# Minibinder design review: UspA domain-containing protein

The target was a UspA domain-containing protein from Chloroflexota.

Target sequence: MLFDKILVILGDSSHDDVLAEEMGDLVRSSRGSLIAIRPKIISRNFPEDASINDLNIQADEQLRNFAKNSKLKEGRRLKLENPQSRDLNSVISSFLIQESPDLLVIPFELIFNKRNQKVLLSQNRIEDILLGNRCSLLIWKHQKNI

Starting binder sequence: DIEEDDLFLDYMIVAMPGGRKLDIEVYYSEKKKELKLKVYSDGDDDSEEKKRTVKRVVRFVKKLLKL

The two are predicted to dock like this:
Amino acid sequence: MLFDKILVILGDSSHDDVLAEEMGDLVRSSRGSLIAIRPKIISRNFPEDASINDLNIQADEQLRNFAKNSKLKEGRRLKLENPQSRDLNSVISSFLIQESPDLLVIPFELIFNKRNQKVLLSQNRIEDILLGNRCSLLIWKHQKNI
Amino acid sequence: DIEEDDLFLDYMIVAMPGGRKLDIEVYYSEKKKELKLKVYSDGDDDSEEKKRTVKRVVRFVKKLLKL
Repeated sequence: MLFDKILVILGDSSHDDVLAEEMGDLVRSSRGSLIAIRPKIISRNFPEDASINDLNIQADEQLRNFAKNSKLKEGRRLKLENPQSRDLNSVISSFLIQESPDLLVIPFELIFNKRNQKVLLSQNRIEDILLGNRCSLLIWKHQKNI
Repeated sequence: DIEEDDLFLDYMIVAMPGGRKLDIEVYYSEKKKELKLKVYSDGDDDSEEKKRTVKRVVRFVKKLLKL
């Protein structure tokens, strides 16, 4: 299999369900492993360790839904994380170092939605970050099912 | 290969170490009831290594999409 250890970044979109299903099917058929993270990005107006109840609940629900749709049990094949940070790029860089995945999967909307206060860097900047980590990048824009 | 009435479904970018990048468009053919891929590779080349890499990535994407 081309990719054995896959890191998936979850966003705020309904695309997470499709992503979970497809990645789960892939991992089951391939003996790979999957790490899904749902970053809790907080404003600089809050302390870095602030506990924001709505954000915590949303992140936990998104991870539970991801695990359900993937049909994987948390364990060797599936890790779920909801790290908190002021900066999404710091979260991604940290997990690239910590987990050393072969593939990073990012929904297109997290990279190309610059109106959002949780704006990611451009595709080129993400690619530059990956260059030093020997990790491939998949940016996926899923339209609706027919 | 892609026809006018094929429905555009998905777009993927796969970027790999060493600066290789593929753009992949996923279409659905109502006539054939099947998915079709249109693949764009950066650079122009026909080296055997590049062809193998493109093939491996396309195979991965097909497996991911259950083709």

All structures and binding changes described here were predicted by a computational model, and none was measured.

## 1. L65Y

L65Y, in the binder's helix, ranked far higher than the starting design and became the current lead. The leucine had rested against target W140, whereas the tyrosine only grazed W140, H142 and I146. The pose shifted: binder F8 met target K141, binder L9 moved its backbone hydrogen bond from target Q143 to H142, and binder D10 traded hydrogen bonds to target W140 and H142 for contact with L138. The gain may have owed more to this repositioning than to the ring's own contacts.

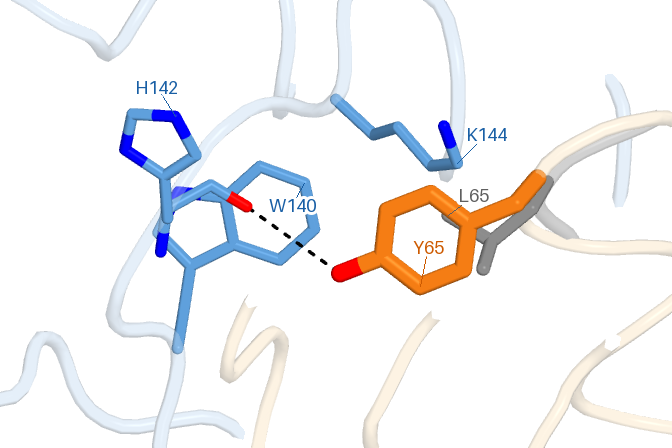
L65Y, with the old side chain in gray, the new one in orange, and target W140, H142 and K144 in blue. Throughout, dashed lines are the polar contacts of just the one model drawn; the text goes by what most predictions agree on, which may be fewer bonds.

## 2. V14I

V14I, in the binder's first strand, was predicted to bind far more weakly than the current lead. The valine had only brushed target S136, yet with isoleucine the binder could not be placed reliably. There may have been no room for an extra carbon, though so light a contact did not explain the loss.

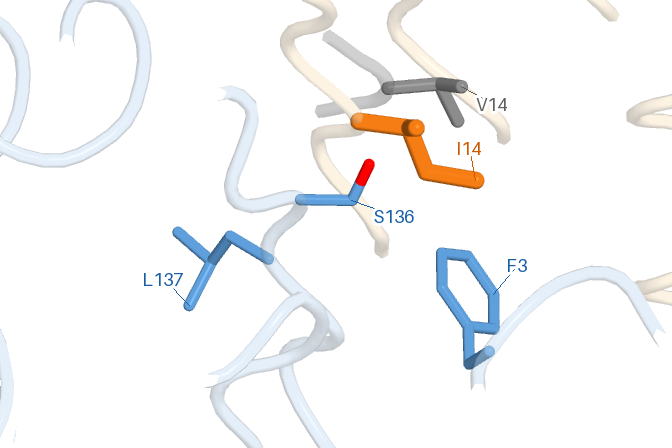
V14I laid onto the earlier design's pose, with target F3, S136 and L137.

## 3. M16L

M16L, further along the same strand, left the ranking about level and was not kept. Methionine had made no consistent contact with the target, and leucine just reached target R134. Exchanging hydrophobic side chains apparently mattered little at so peripheral a position.

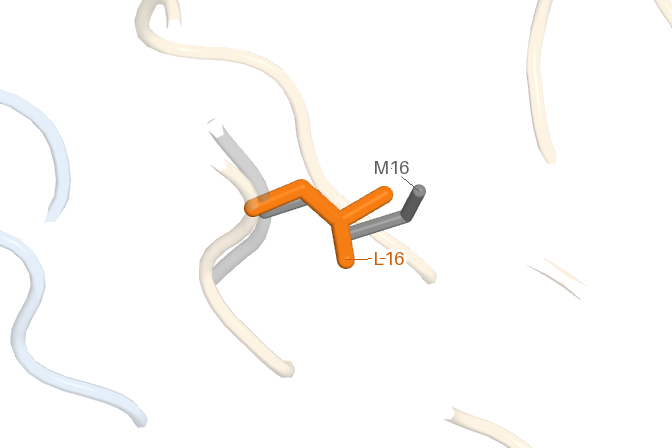
M16L, with no target residue close enough to be drawn.

## 4. K66F

K66F, in the loop after the binder's helix, ranked lower. The lysine had formed salt bridges with target E22 and D25. Phenylalanine lay against D25 but had no charge to offer it, and binder K63 also lost contact with target L26. This acidic patch of the target helix seemed to prefer a positive partner.

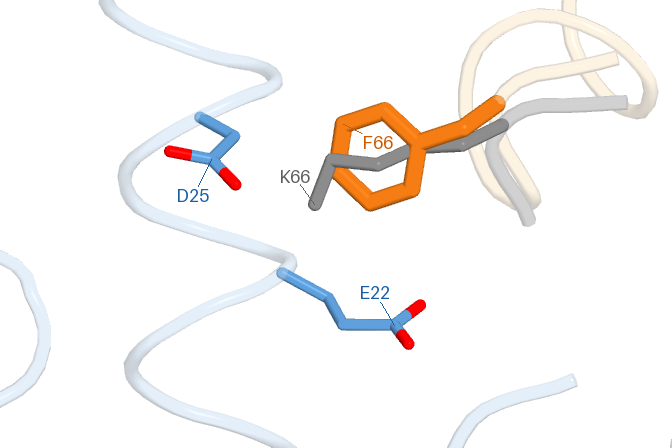
K66F beside target E22 and D25.

## 5. M16E

Predicted binding weakened with M16E, in the first strand. Neither methionine nor glutamate held a stable contact with the target, so the contacts offered no explanation. Since leucine had been tolerated, the cost may have come from adding a negative charge or giving up hydrophobic character.

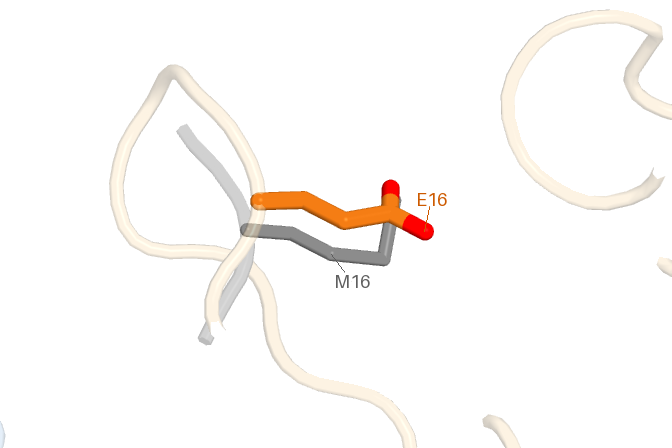
M16E, with no target residue within drawing distance.

## 6. D10R

The first-strand charge reversal D10R ranked below the current lead. Arginine preserved the aspartate's contact with target L138 and its hydrogen bond to the K141 backbone, while adding a salt bridge to target E22 and packing against W140. Other contacts appeared too, including a hydrogen bond from binder K21 to the backbone of target L130. However, binder F8 left target K141, and binder L9 lost its backbone pairing with target H142. Disturbing this end of the strand may have outweighed the additions.

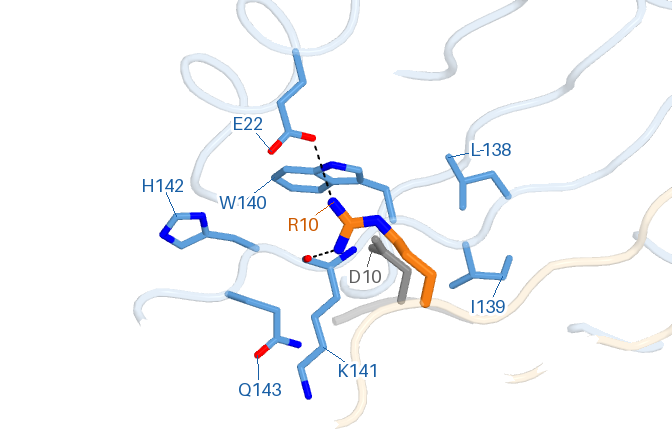
D10R among target E22, L138, W140, K141 and H142.

## 7. Y65Q

With Y65Q in the helix, the design ranked far lower. The tyrosine had touched target W140, H142 and I146 only lightly, but the glutamine variant had no dependable pose. Because both leucine and tyrosine had supported a defined interface, the position probably needed more nonpolar surface than glutamine supplied.

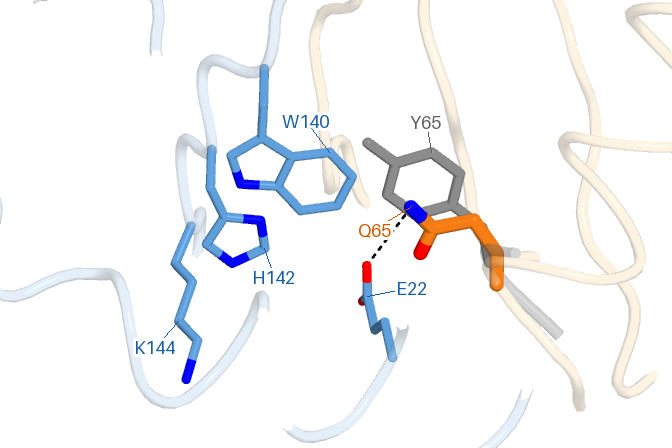
Y65Q with target E22, W140, H142 and K144.

## 8. V57W

V57W, earlier in the helix, was predicted to bind more weakly. Valine had scarcely reached target L2, while tryptophan pressed against target M1, F3, L103 and S136. The pose moved, and despite some further new packing, binder L9 and D10 lost their hydrogen bonds to the target backbone at H142 and K141. The bulky ring plausibly made its contacts at the expense of the strand's alignment.

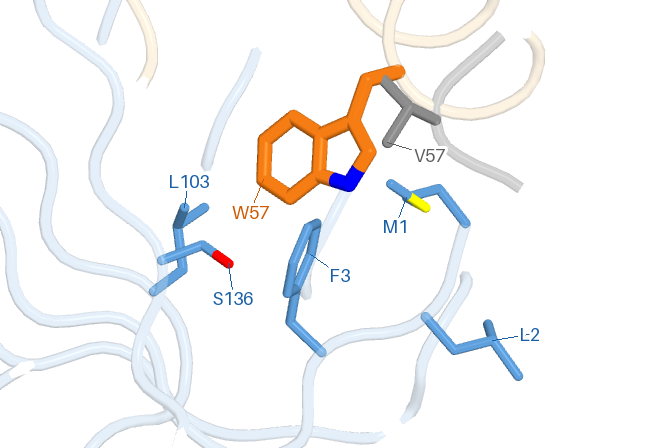
V57W with target M1, L2, F3, L103 and S136.

## 9. P17A

The ranking fell sharply with P17A, in the first strand. Proline had sat against target R134, whereas alanine found no lasting contact. The binder shifted, with its M12 now pairing with the backbone of target I139, while its F8, L9 and D10 lost contacts with target K141, H142 and L138, respectively. The rigid proline may have helped hold the strand in register.

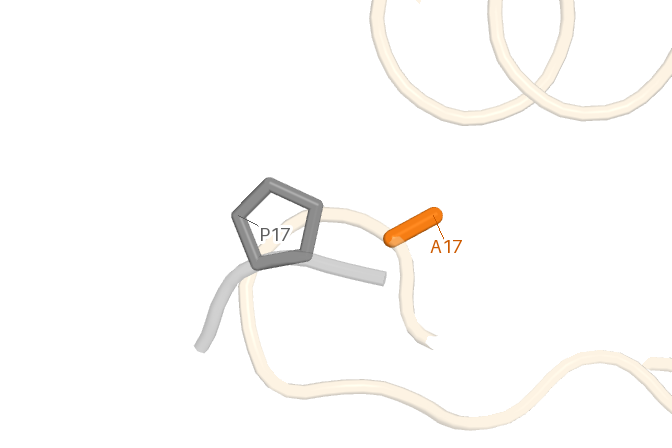
P17A, with the old binder laid onto the new pose and no target residue near enough to be drawn.

## 10. A15P

A15P, also in the first strand, was predicted to bind more tightly and joined L65Y in the current lead. Alanine had contacted target R134 and hydrogen-bonded through its backbone to S136. Proline gave up that bond but fitted against target R134, C135 and S136, while binder R56 moved from target L2 to M1 and binder M12 left target F3. Although proline often disrupts strands, its ring seemed to suit this spot, where a target loop ran into a strand.

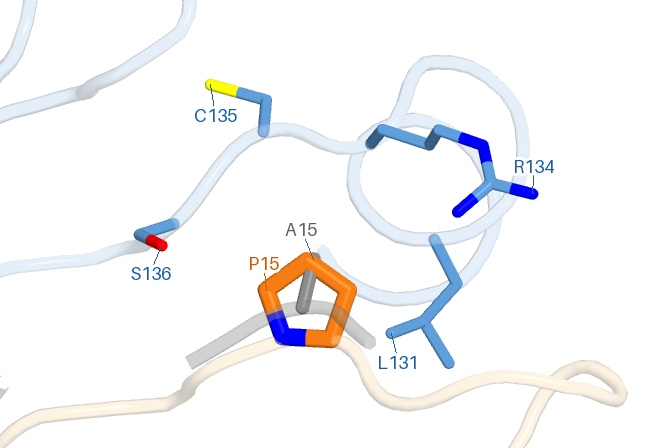
A15P with target L131, R134, C135 and S136.

## 11. L9F

L9F, near the beginning of the first strand, ranked about the same as the current lead and was set aside. Leucine had leaned on target I146. Phenylalanine lay against target H142 instead, with backbone hydrogen bonds to K141 and H142. The two arrangements appeared to be of similar value.

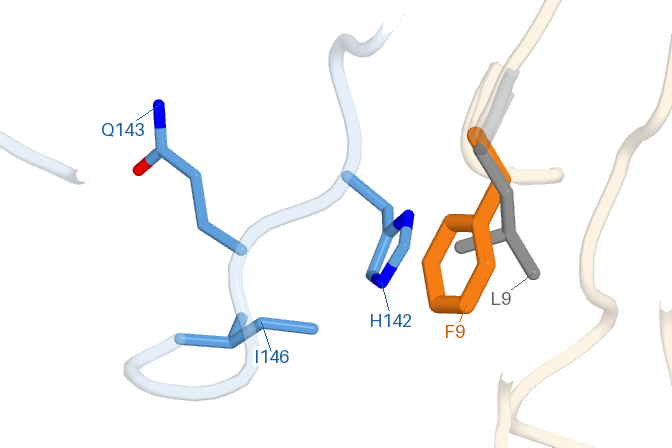
L9F near target H142, Q143 and I146.

## 12. F8M

The neighboring mutation F8M lowered the ranking. Phenylalanine had packed against target K141, which methionine only skimmed. Binder L9 gained a backbone hydrogen bond with that same residue, evidently without making up the difference. A flat aromatic ring probably covered the lysine's long hydrocarbon stem better than a flexible chain did.

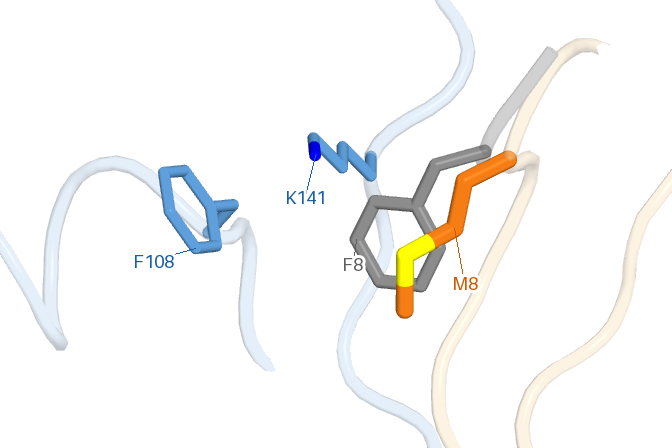
F8M beside target F108 and K141.

## 13. F60I

Much weaker binding was predicted for F60I, in the helix. Phenylalanine had spanned target F3 and L26, while isoleucine reached only F3. Hydrophobicity alone therefore seemed insufficient, and the side chain likely needed the ring's length and breadth to cover this nonpolar patch.

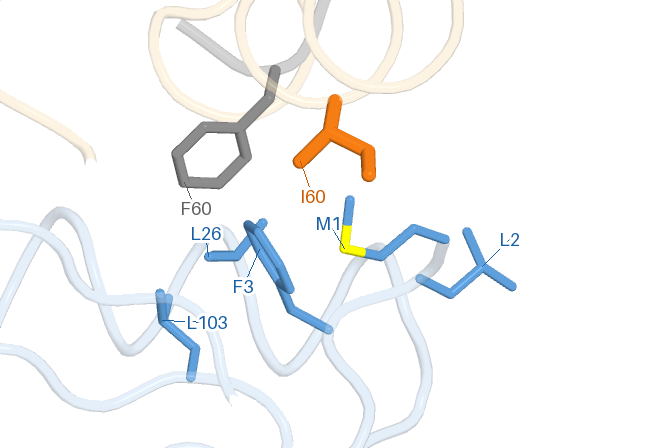
F60I with target M1, L2, F3, L26 and L103.

## 14. L64E

L64E, one helical turn further on, ranked far below the current lead. Leucine had nestled among target E22, L26 and W140, and with glutamate no reliable binding pose emerged. A carboxylate here would probably have been partly buried in nonpolar surroundings and repelled by target E22.

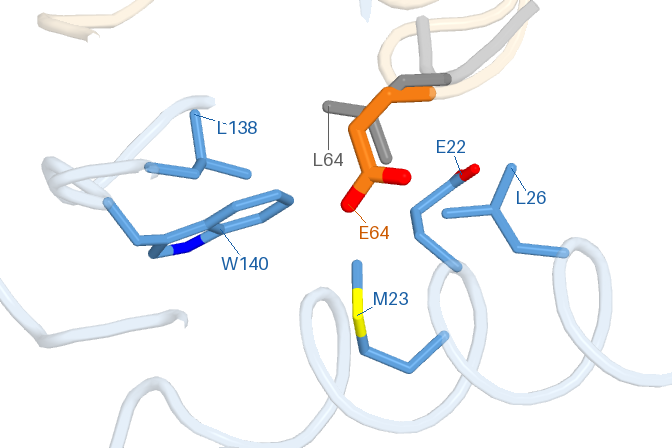
L64E laid onto the earlier design's pose, with target E22, M23, L26, L138 and W140.

## 15. L64A

L64A, at the same helix position, also ranked far lower. Alanine lost the packing against target L26 and W140 and retained only a faint contact with E22. New contacts elsewhere, such as binder M12 with target F3, did not compensate. Together with L64E, this suggested that the site needed hydrophobic bulk, beyond the mere absence of charge.

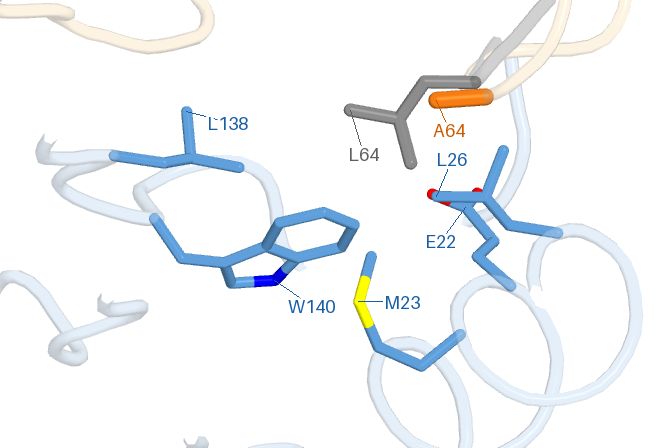
L64A with target E22, M23, L26, L138 and W140.

## 16. Y11A

Y11A, in the first strand, ranked higher and was carried into the current lead with L65Y and A15P. Like tyrosine, alanine paired with the backbone of target I139 and packed against that residue. The unchanged contacts left the gain unexplained, though a smaller side chain may have let the strands settle together more easily.

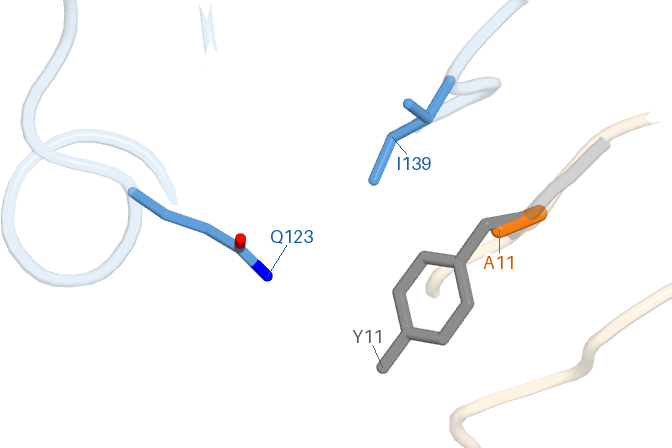
Y11A near target Q123 and I139.

## 17. D10M

Predicted binding was essentially unchanged by D10M, in the first strand, and the aspartate stayed. Methionine kept the contact with target L138 but lost the packing against H142 and the hydrogen bonds to K141 and H142. Binder L9 switched its backbone pairing from target H142 to K141, and binder L7 and F8 picked up target Q143. These gains may have offset the losses, so a negative charge did not appear essential.

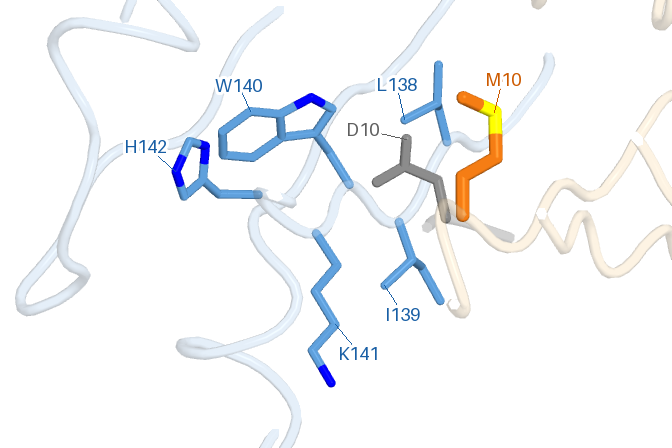
D10M alongside target L138, I139, W140, K141 and H142.

## 18. G19K

G19K, in the binder's second strand, made no clear difference to the ranking and was not adopted. Glycine and lysine alike only glanced off target L131, and the new charge found no partner. Binder I13 and K63 lost their packing against target E127 and L26, respectively, at no evident net cost.

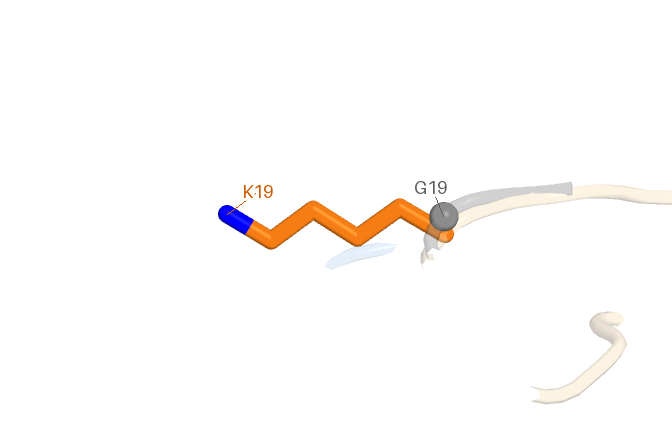
G19K, with no target residue near enough to appear.

## 19. I13L

The first-strand variant I13L ranked on a par with the current lead, which remained unchanged. Both isomers packed against target E127 and L137 and paired with the L137 backbone. With those interactions preserved, the branching of the side chain seemed unimportant.

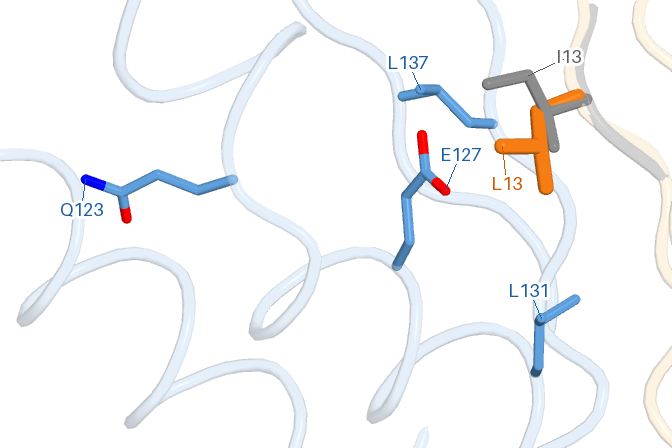
I13L with target Q123, E127, L131 and L137.

## Final design

The best design overall combined Y11A, A15P and L65Y. It ranked far higher than the start, and its interface was predicted with confidence.

Final binder sequence: DIEEDDLFLDAMIVPMPGGRKLDIEVYYSEKKKELKLKVYSDGDDDSEEKKRTVKRVVRFVKKLYKL

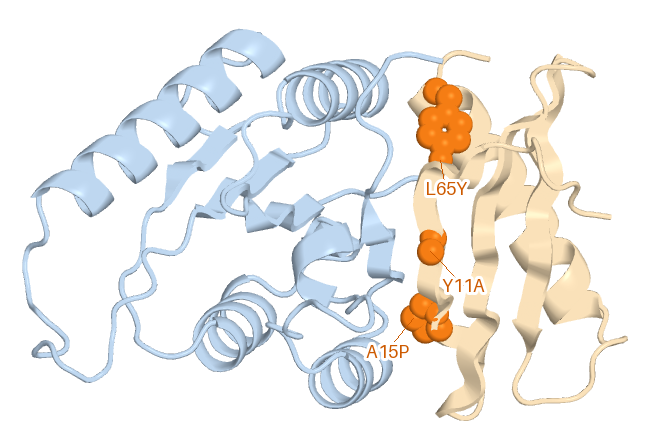
The final complex, with the target in pale blue, the binder in pale orange, and the side chains changed by Y11A, A15P and L65Y as orange spheres.

## What this target wants from a binder

The predictions favored a binder strand running along target L137 to H142, with binder L9, A11 and I13 pairing with the target backbone. On that strand they preferred an aromatic ring at position 8, against target F108 and K141, alanine over tyrosine at 11, valine over isoleucine at 14, and prolines at 15 and 17, toward the target's R134 loop. Binder positions 9, 10, 13 and 16 accepted the hydrophobic replacements tried, and 19 accepted lysine, all without benefit.

On the binder's helix, the predictions favored phenylalanine at 60, across target F3 and L26, leucine at 64, near target E22, and tyrosine at 65, by target H142 and I146. Just beyond it, they preferred lysine at 66, facing target D25.

The changes to avoid were shrinking binder positions 60 or 64, placing glutamate at 16 or 64, replacing the ring at 65 with glutamine, and removing the proline at 17 or the charge at 66. Arginine at 10 and tryptophan at 57 both added contacts yet ranked lower, which suggested that a larger side chain was a poor bargain when it disturbed the strand's pairing.